Fitting a minibinder to a cupin fold

The surface this binder covers is a stretch of beta sheet rich in aromatic and other hydrophobic side chains, bordered by loops and a short helical segment. It belongs to a quercetin dioxygenase-like cupin family protein from Actinomycetes. The binder has 63 residues in three helices. All structures here are computed, and so is every verdict on whether a change helps, hurts or preserves binding; nothing is measured.

Target: MRYTYEPQTEDSYKPEYGVRIRRFTELLAKTGPANTKLGSAVSYIQPGESVQEHQHPVTELLFLINGKARVRVEDTVQEMSEGDVIVIEGDQVHQVSNAGDEPIRFFSFWWSEPEK

Starting binder: DPKLELFRQIYRQLSQFFATMARDPGSDLAKYFAKSSGGPSERRAAVMRRLLDKIAEVLLRRD

Backbone model:
């Protein structure tokens, strides 16, 4: 384990997927089994912004820390309020959008499902 | 059971993550926990239980 976790600063968030993202994947690697596929991040999304639409094989839990959001999963739209959780199983196209007038933050945690 | 082993790994790592974030007073999660009427540790425990329950629901449901 060779990673260090640092306190949040003004530069903790990086531009990714059209928004700003603070990743914690290195911290999880230090505290978990080697070769885990676990990851975590906080996404910081301004009014009018959306995370670039994407898909991935991991299952992702998203926890809305504040504000209002709209999450599209395939052809379904889910409105979310502060404190709400959505879990998006792998290989589904999805997009997270800020549905309110203030910046929002999502906590994300993802993992790979065991193969059969 | 591979699903149970994965859930145990998630539980341990998520618990360590929240404990680490609780020590970072400027973090988004620490600010969220501070808004609780029952205090930060109660809100942290409630959020942790809610997340773990949802993860278990998804990961450990029938094949």

Each round alters the best design so far and is compared with it.

Round 1 combines Q16R in the first helix with R43E and K54R in the third, and is predicted to weaken binding. The binder's Gln16 only grazes target Thr31, its Lys54 rests on Val87, and its Arg43 forms a salt bridge with Glu82. Glutamate at 43 would face a like charge, a plausible cost, but the variant has no reliable modelled pose to check.

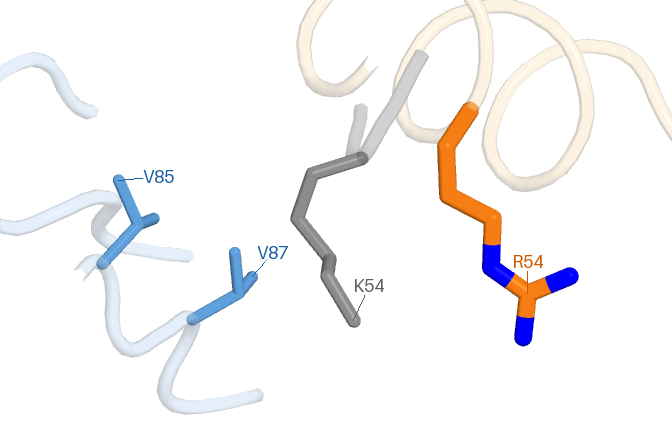
K54R beside target Val85 and Val87, with the old side chain gray, the new one orange and target residues blue. Each close-up shows one of several predicted models, with close polar atoms joined by dashes; a bond that most other predictions lack is treated as absent in the text.

Round 2 tries R50H and K54W in the third helix. The predicted consequence is weaker binding. Arg50 donates a hydrogen bond to the backbone of target Gly83, which a shorter histidine may not reach, and tryptophan may be too bulky beside target Val87. Both ideas are guesses, since the variant's placement is uncertain.

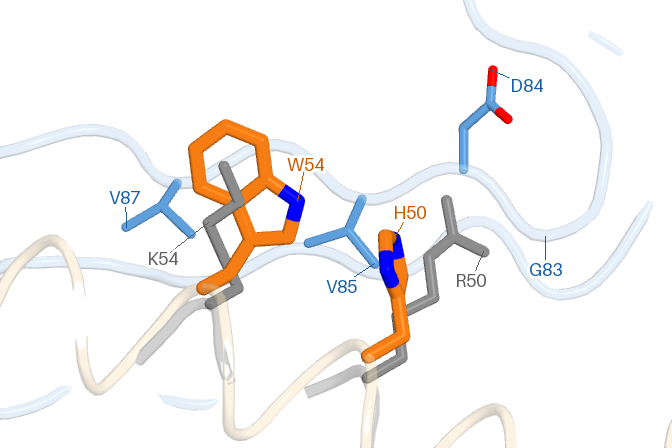
R50H and K54W near target Gly83, Asp84, Val85 and Val87.

With R50K and K54A in round 3, the binder is expected to bind more strongly. Lys50 keeps the hydrogen bond to target Gly83 and adds packing against Val85, while Ala54 only brushes target Leu61, Val85 and Val87. A flexible donor next to a small residue may let the helix settle better, though neither change is tested alone. Both are carried forward.

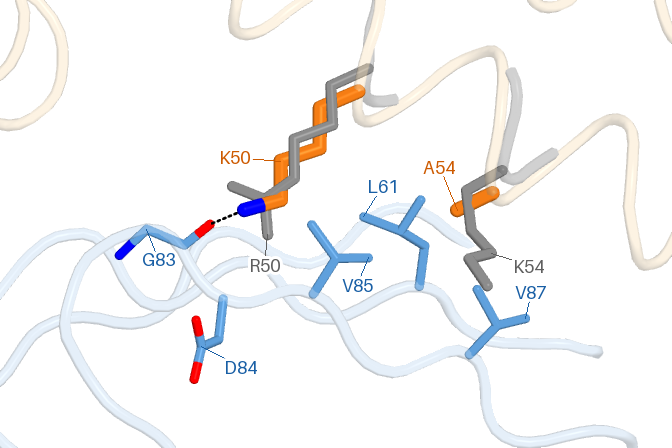
R50K and K54A with target Leu61, Gly83, Val85 and Val87.

Round 4 brings Q16R, G26A and R61E, and predicted affinity falls below that of the best design so far. Gln16 now lies against target Thr31, and the loop residue Gly26 skims Gln8. Near the binder's tail, Arg61 pairs with target Glu89, so reversing its charge could turn attraction into repulsion. No dependable pose emerges to single out a cause.

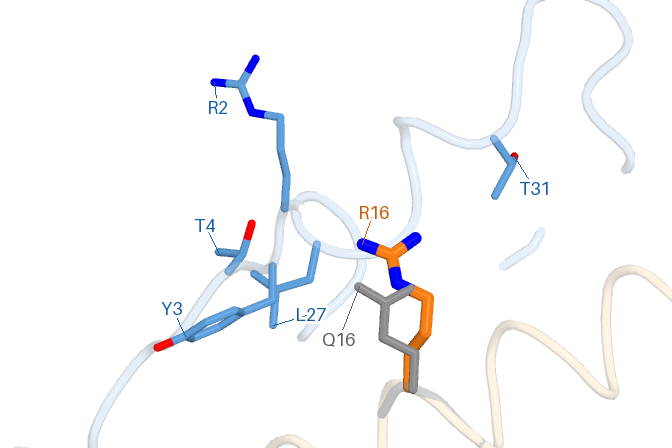
Q16R near target Arg2, Tyr3, Thr4, Leu27 and Thr31.

Should round 5's I10S, F17H and L51F be adopted, the target is predicted to be held far more weakly. All three sites cover hydrophobic target residues: Ile10 meets Phe109 and Trp111, Phe17 meets Phe24 and Phe107, and Leu51 meets Leu61, Phe63 and Val85. The new arrangement is unresolved, but serine and histidine probably cover this patch poorly, and phenylalanine may crowd it.

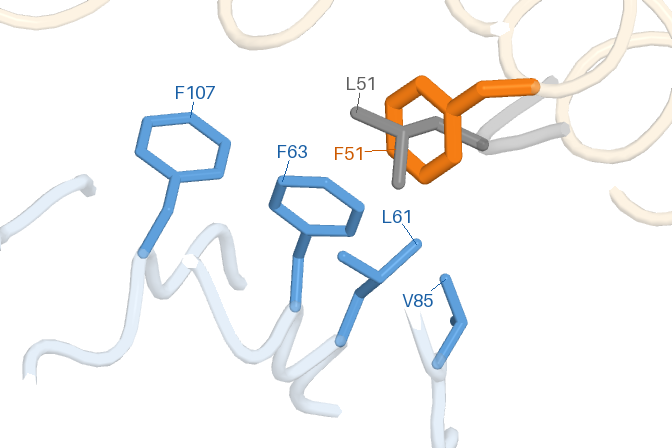
L51F, laid onto the earlier design's pose, with target Leu61, Phe63, Val85 and Phe107.

In round 6, L14D, Q16D and R61L sharply weaken predicted binding, leaving no trustworthy pose. Leu14 sits on target Phe107 and Phe109, where an aspartate would likely pay heavily for giving up water. The variant also replaces the side chains that touch target Thr31 and pair with Glu89, so the loss may be shared.

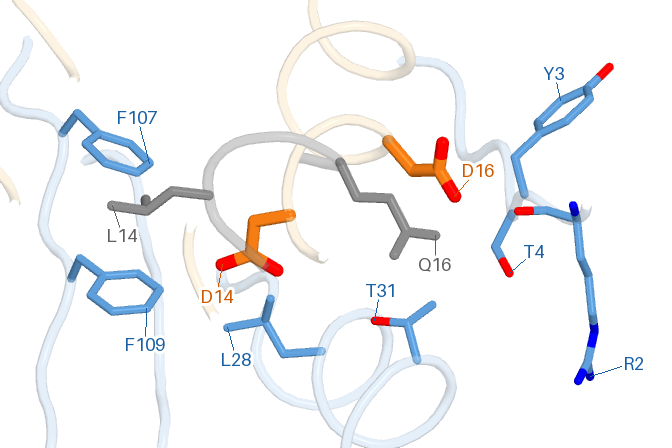
L14D and Q16D, laid onto the earlier design's pose, near target Leu28, Thr31, Phe107 and Phe109.

Round 7 makes L14I, V47Y and A54V, and the computed result is weakened binding. Isoleucine changes the shape offered to target Phe107 and Phe109, tyrosine is much larger than the valine on target Phe63, and Val54 adds bulk near Val85 and Val87. The model cannot place this variant with confidence, but hydrophobic character alone seems insufficient.

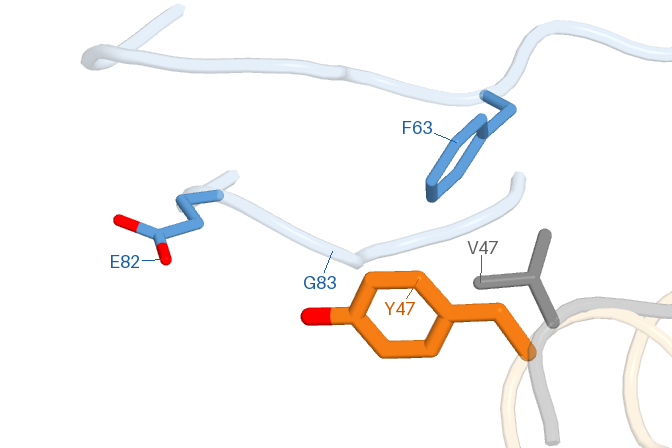
V47Y beside target Phe63, Glu82 and Gly83.

Given D28Y and L59W in round 8, the binder is expected to bind much less strongly. Asp28, in the second helix, hydrogen-bonds to target Tyr13 and forms a salt bridge with Arg105, which tyrosine cannot replace. Leu59 has only glancing contact with target Trp111, Glu113 and Pro114. Lost charge or added bulk could be responsible; the pose is too uncertain to say.

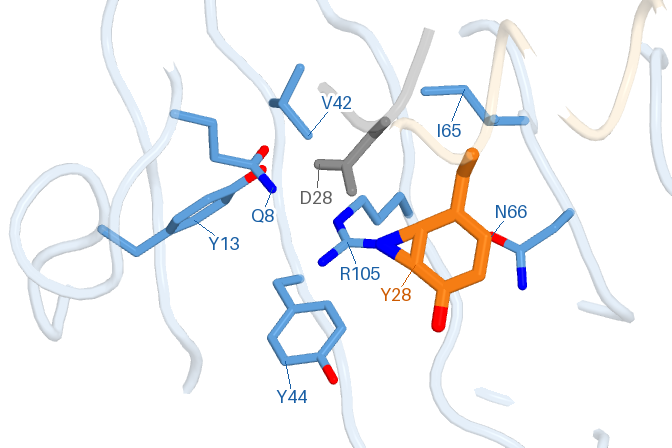
D28Y among target Gln8, Tyr13, Val42 and Arg105.

Round 9 introduces L14A, T20L and R61T, and modelled affinity is diminished. Alanine would cover less of target Phe107 and Phe109 than leucine does, and threonine cannot keep the salt bridge to Glu89. Thr20 hardly reaches target Thr4 and Tyr5, and without a credible pose it is unknown whether leucine adds anything there.

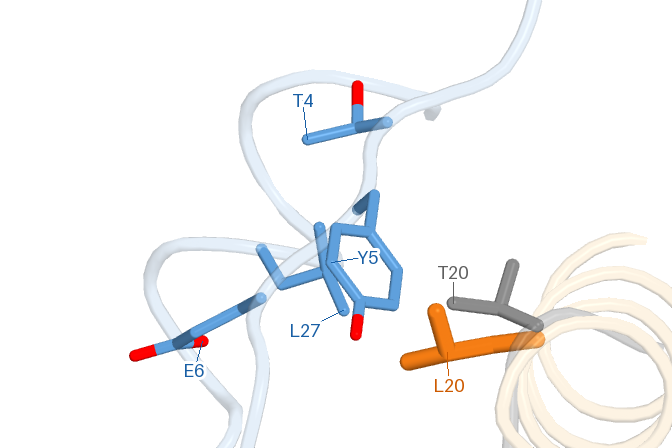
T20L, laid onto the earlier design's pose, near target Thr4, Tyr5, Glu6 and Leu27.

With Y32F, K35S and V47P in round 10, the predicted grip on the target is far weaker, and no clear pose remains. Tyr32 lies on target Phe63, Ile65 and Glu82, while Lys35 has no lasting contact in this design. Proline is the natural suspect, as it removes a backbone hydrogen bond from the third helix where Val47 meets target Phe63.

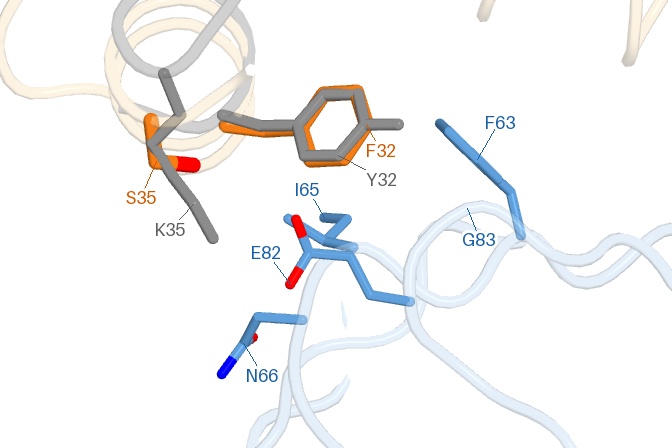
Y32F and K35S near target Phe63, Ile65, Asn66 and Glu82.

Round 11 pairs L51Y with R61L and greatly weakens computed binding. Tyrosine would push a ring and a hydroxyl toward target Leu61, Phe63 and Val85, while leucine at the tail gives up the pairing with target Glu89. No firm pose is available, but both aromatic replacements for Leu51 appear in large losses, suggesting limited room.

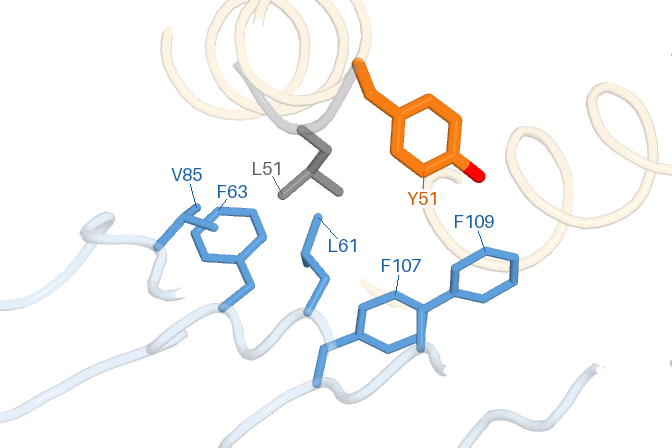
L51Y with target Leu61, Phe63, Val85, Phe107 and Phe109.

Round 12 makes Q9E and F17L in the first helix, with stronger binding as the predicted outcome. Glu9 keeps the contact with target Pro33 and adds Gly32. Leu17 stays on target Phe107 but trades Phe24 for Leu27 and Leu28, so a smaller hydrophobic residue may fit more easily. Elsewhere, the binder's Asp24 and Asp28 gain hydrogen bonds to target Tyr5 and Gln8, while contacts with Trp111, Thr31 and Glu82 are lost. Both changes stay.

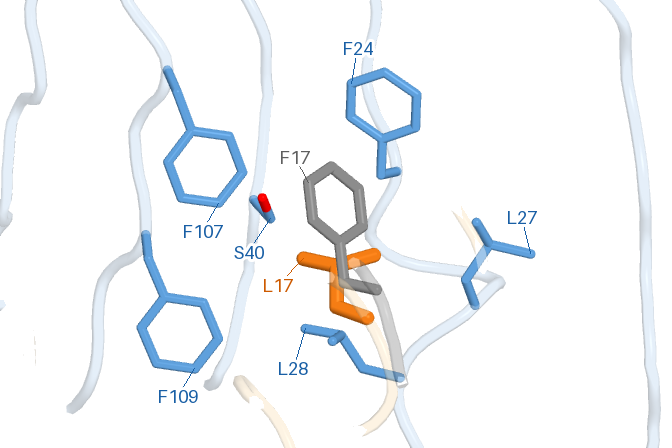
F17L among target Phe24, Leu27, Leu28 and Phe107.

If the binder takes L17I, M21E and Y32F, as in round 13, it is expected to bind more strongly. Ile17 moves off the target's leucines to touch Phe24, Phe107 and Phe109. Glu21 gives up Met21's contact with target Phe107 but keeps Phe24 and forms a salt bridge with Arg22, which the binder's Asp28 now reaches too. Phe32 keeps the same partners as tyrosine, so the hydroxyl looks dispensable, and its presence in round 10 probably does not explain that loss. The gain may come from better packing, charge pairing or both. All three changes are kept.

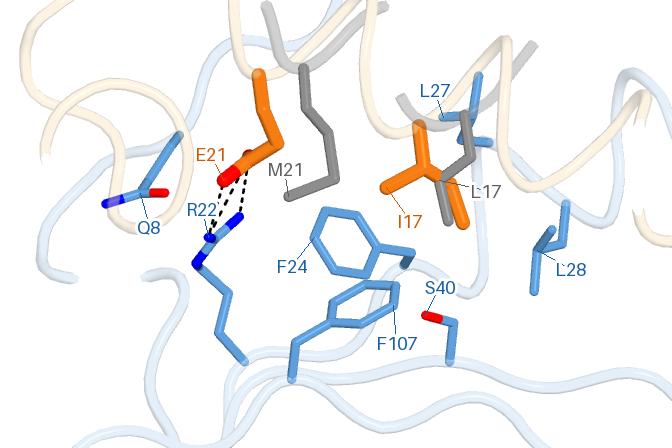
L17I and M21E with target Arg22, Phe24, Leu27 and Phe107.

In round 14, Y11Q and R62G leave predicted affinity about where it is. Neither position, one in the first helix and one in the tail, holds a steady contact with the target before or after, which probably explains the tolerance. The round 13 design remains the best design so far.

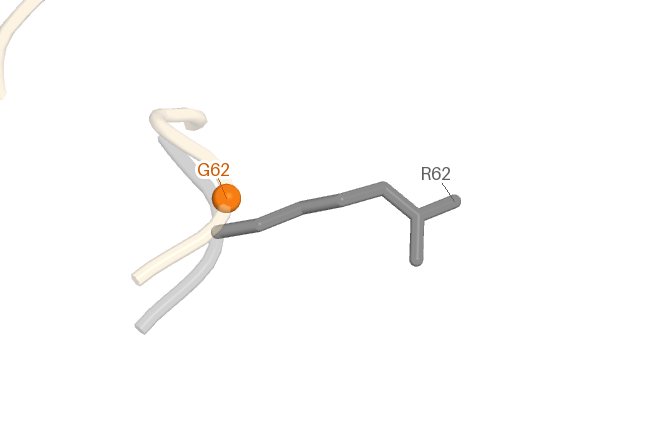
R62G, with no target residue close enough to be drawn.

Adopting P2S and L29F in round 15 is predicted to loosen the hold on the target. Ser2 still touches target Pro114, and Phe29 meets Ile65 and Phe107 just as leucine does. The binder's Arg12 loses a hydrogen bond to the backbone of target Thr31, but the contacts offer no clear explanation.

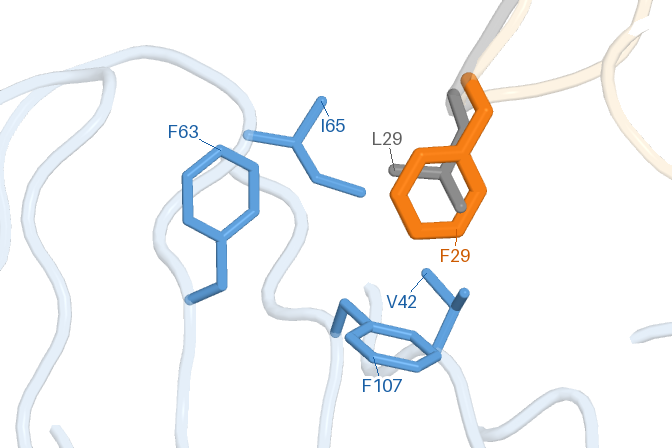
L29F near target Val42, Phe63, Ile65 and Phe107.

Round 16's Q13N and G26N leave computed binding roughly unchanged. The shorter Asn13 loses glutamine's hydrogen bonds to target Thr31, keeps Leu28 and Phe109, and picks up Leu38. Asn26 has no steady partner, where glycine brushed target Gln8. Arg12's hydrogen bond disappears here too, so its loss alone is unlikely to explain round 15. Neither change is kept.

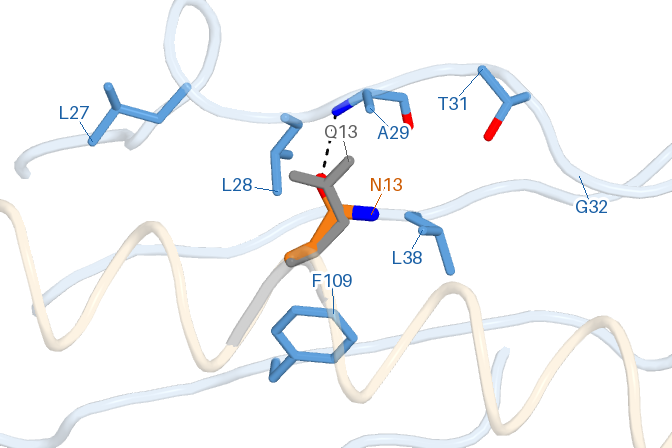
Q13N among target Leu28, Thr31, Leu38 and Phe109.

Round 17 tries L6Y and V58N, and binding is predicted to be about the same. Tyr6 keeps target Trp111 and Pro114, reaches Leu38 and Glu113, and hydrogen-bonds to the backbone of Ser112. Asn58 stays on target Val87, adds Trp111 and hydrogen-bonds to Glu89. Meanwhile, the binder's Pro2 leaves target Pro114, and Arg12 and Gln13 release the Thr31 backbone. Gains and losses may cancel, and the changes are set aside.

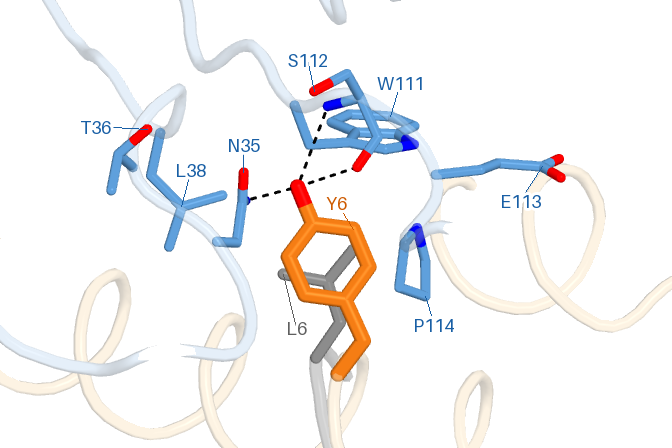
L6Y near target Leu38, Trp111, Ser112, Glu113 and Pro114.

Round 18 restores two starting residues with E9Q and E21M, and is expected to bind less strongly. Gln9 keeps target Pro33 and adds Leu38 and a hydrogen bond to Thr36. Met21 still touches target Phe24, but both it and Asp28 lack a salt bridge to Arg22, and Ile17 slips off Phe24. This suggests that the charge pairing matters, although position 9 may contribute.

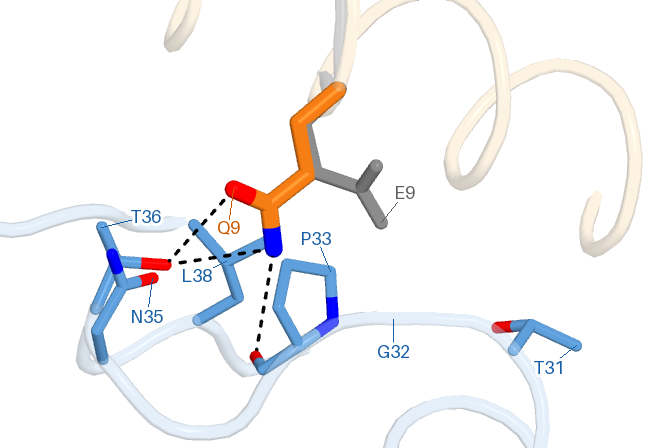
E9Q with target Gly32, Pro33, Thr36 and Leu38.

The best design overall comes from round 13 and carries Q9E, F17I, M21E, Y32F, R50K and K54A. It is predicted to bind far better than the starting design, with a confidently modelled interface.

Final binder: DPKLELFREIYRQLSQIFATEARDPGSDLAKFFAKSSGGPSERRAAVMRKLLDAIAEVLLRRD

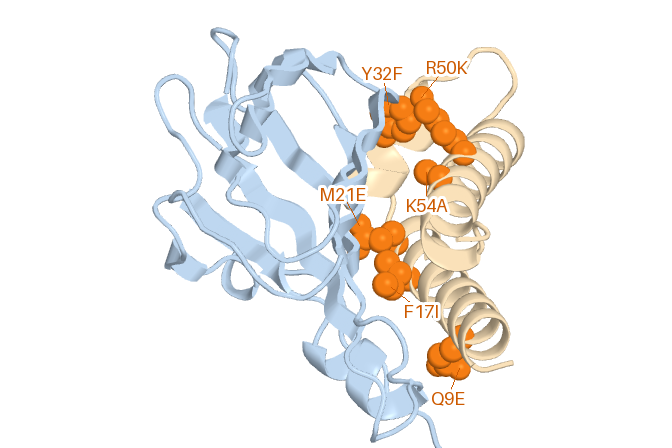
The final complex, with the target pale blue, the binder pale orange and side chains that differ from the start as orange spheres.

For this target, the predictions favor well-fitted hydrophobic side chains across the sheet. The binder's Ile10, Leu14, Ile17 and Phe18 together cover target Phe24, Phe107, Phe109 and Trp111. Its Leu29, Phe32, Val47, Leu51 and Ile55 continue over target Leu61, Phe63, Ile65 and Val85. Around them, the favored design offers acids at 21 and 28 to target Arg22 and Arg105, bases at 35 and 43 to Glu82, and Lys50 to the Gly83 backbone, with a small residue at 54.

The predictions argue against polar residues at binder positions 10, 14 and 17, larger rings at 29, 47, 51 and 54, proline within the third helix, and removing the acids at 21 and 28. Every variant that replaces Arg61 also fares worse, though it has no listed contact in the final model. Positions 6, 11, 13, 26, 58 and 62 appear more forgiving. Since changes always come in groups, these preferences are inferences from combinations.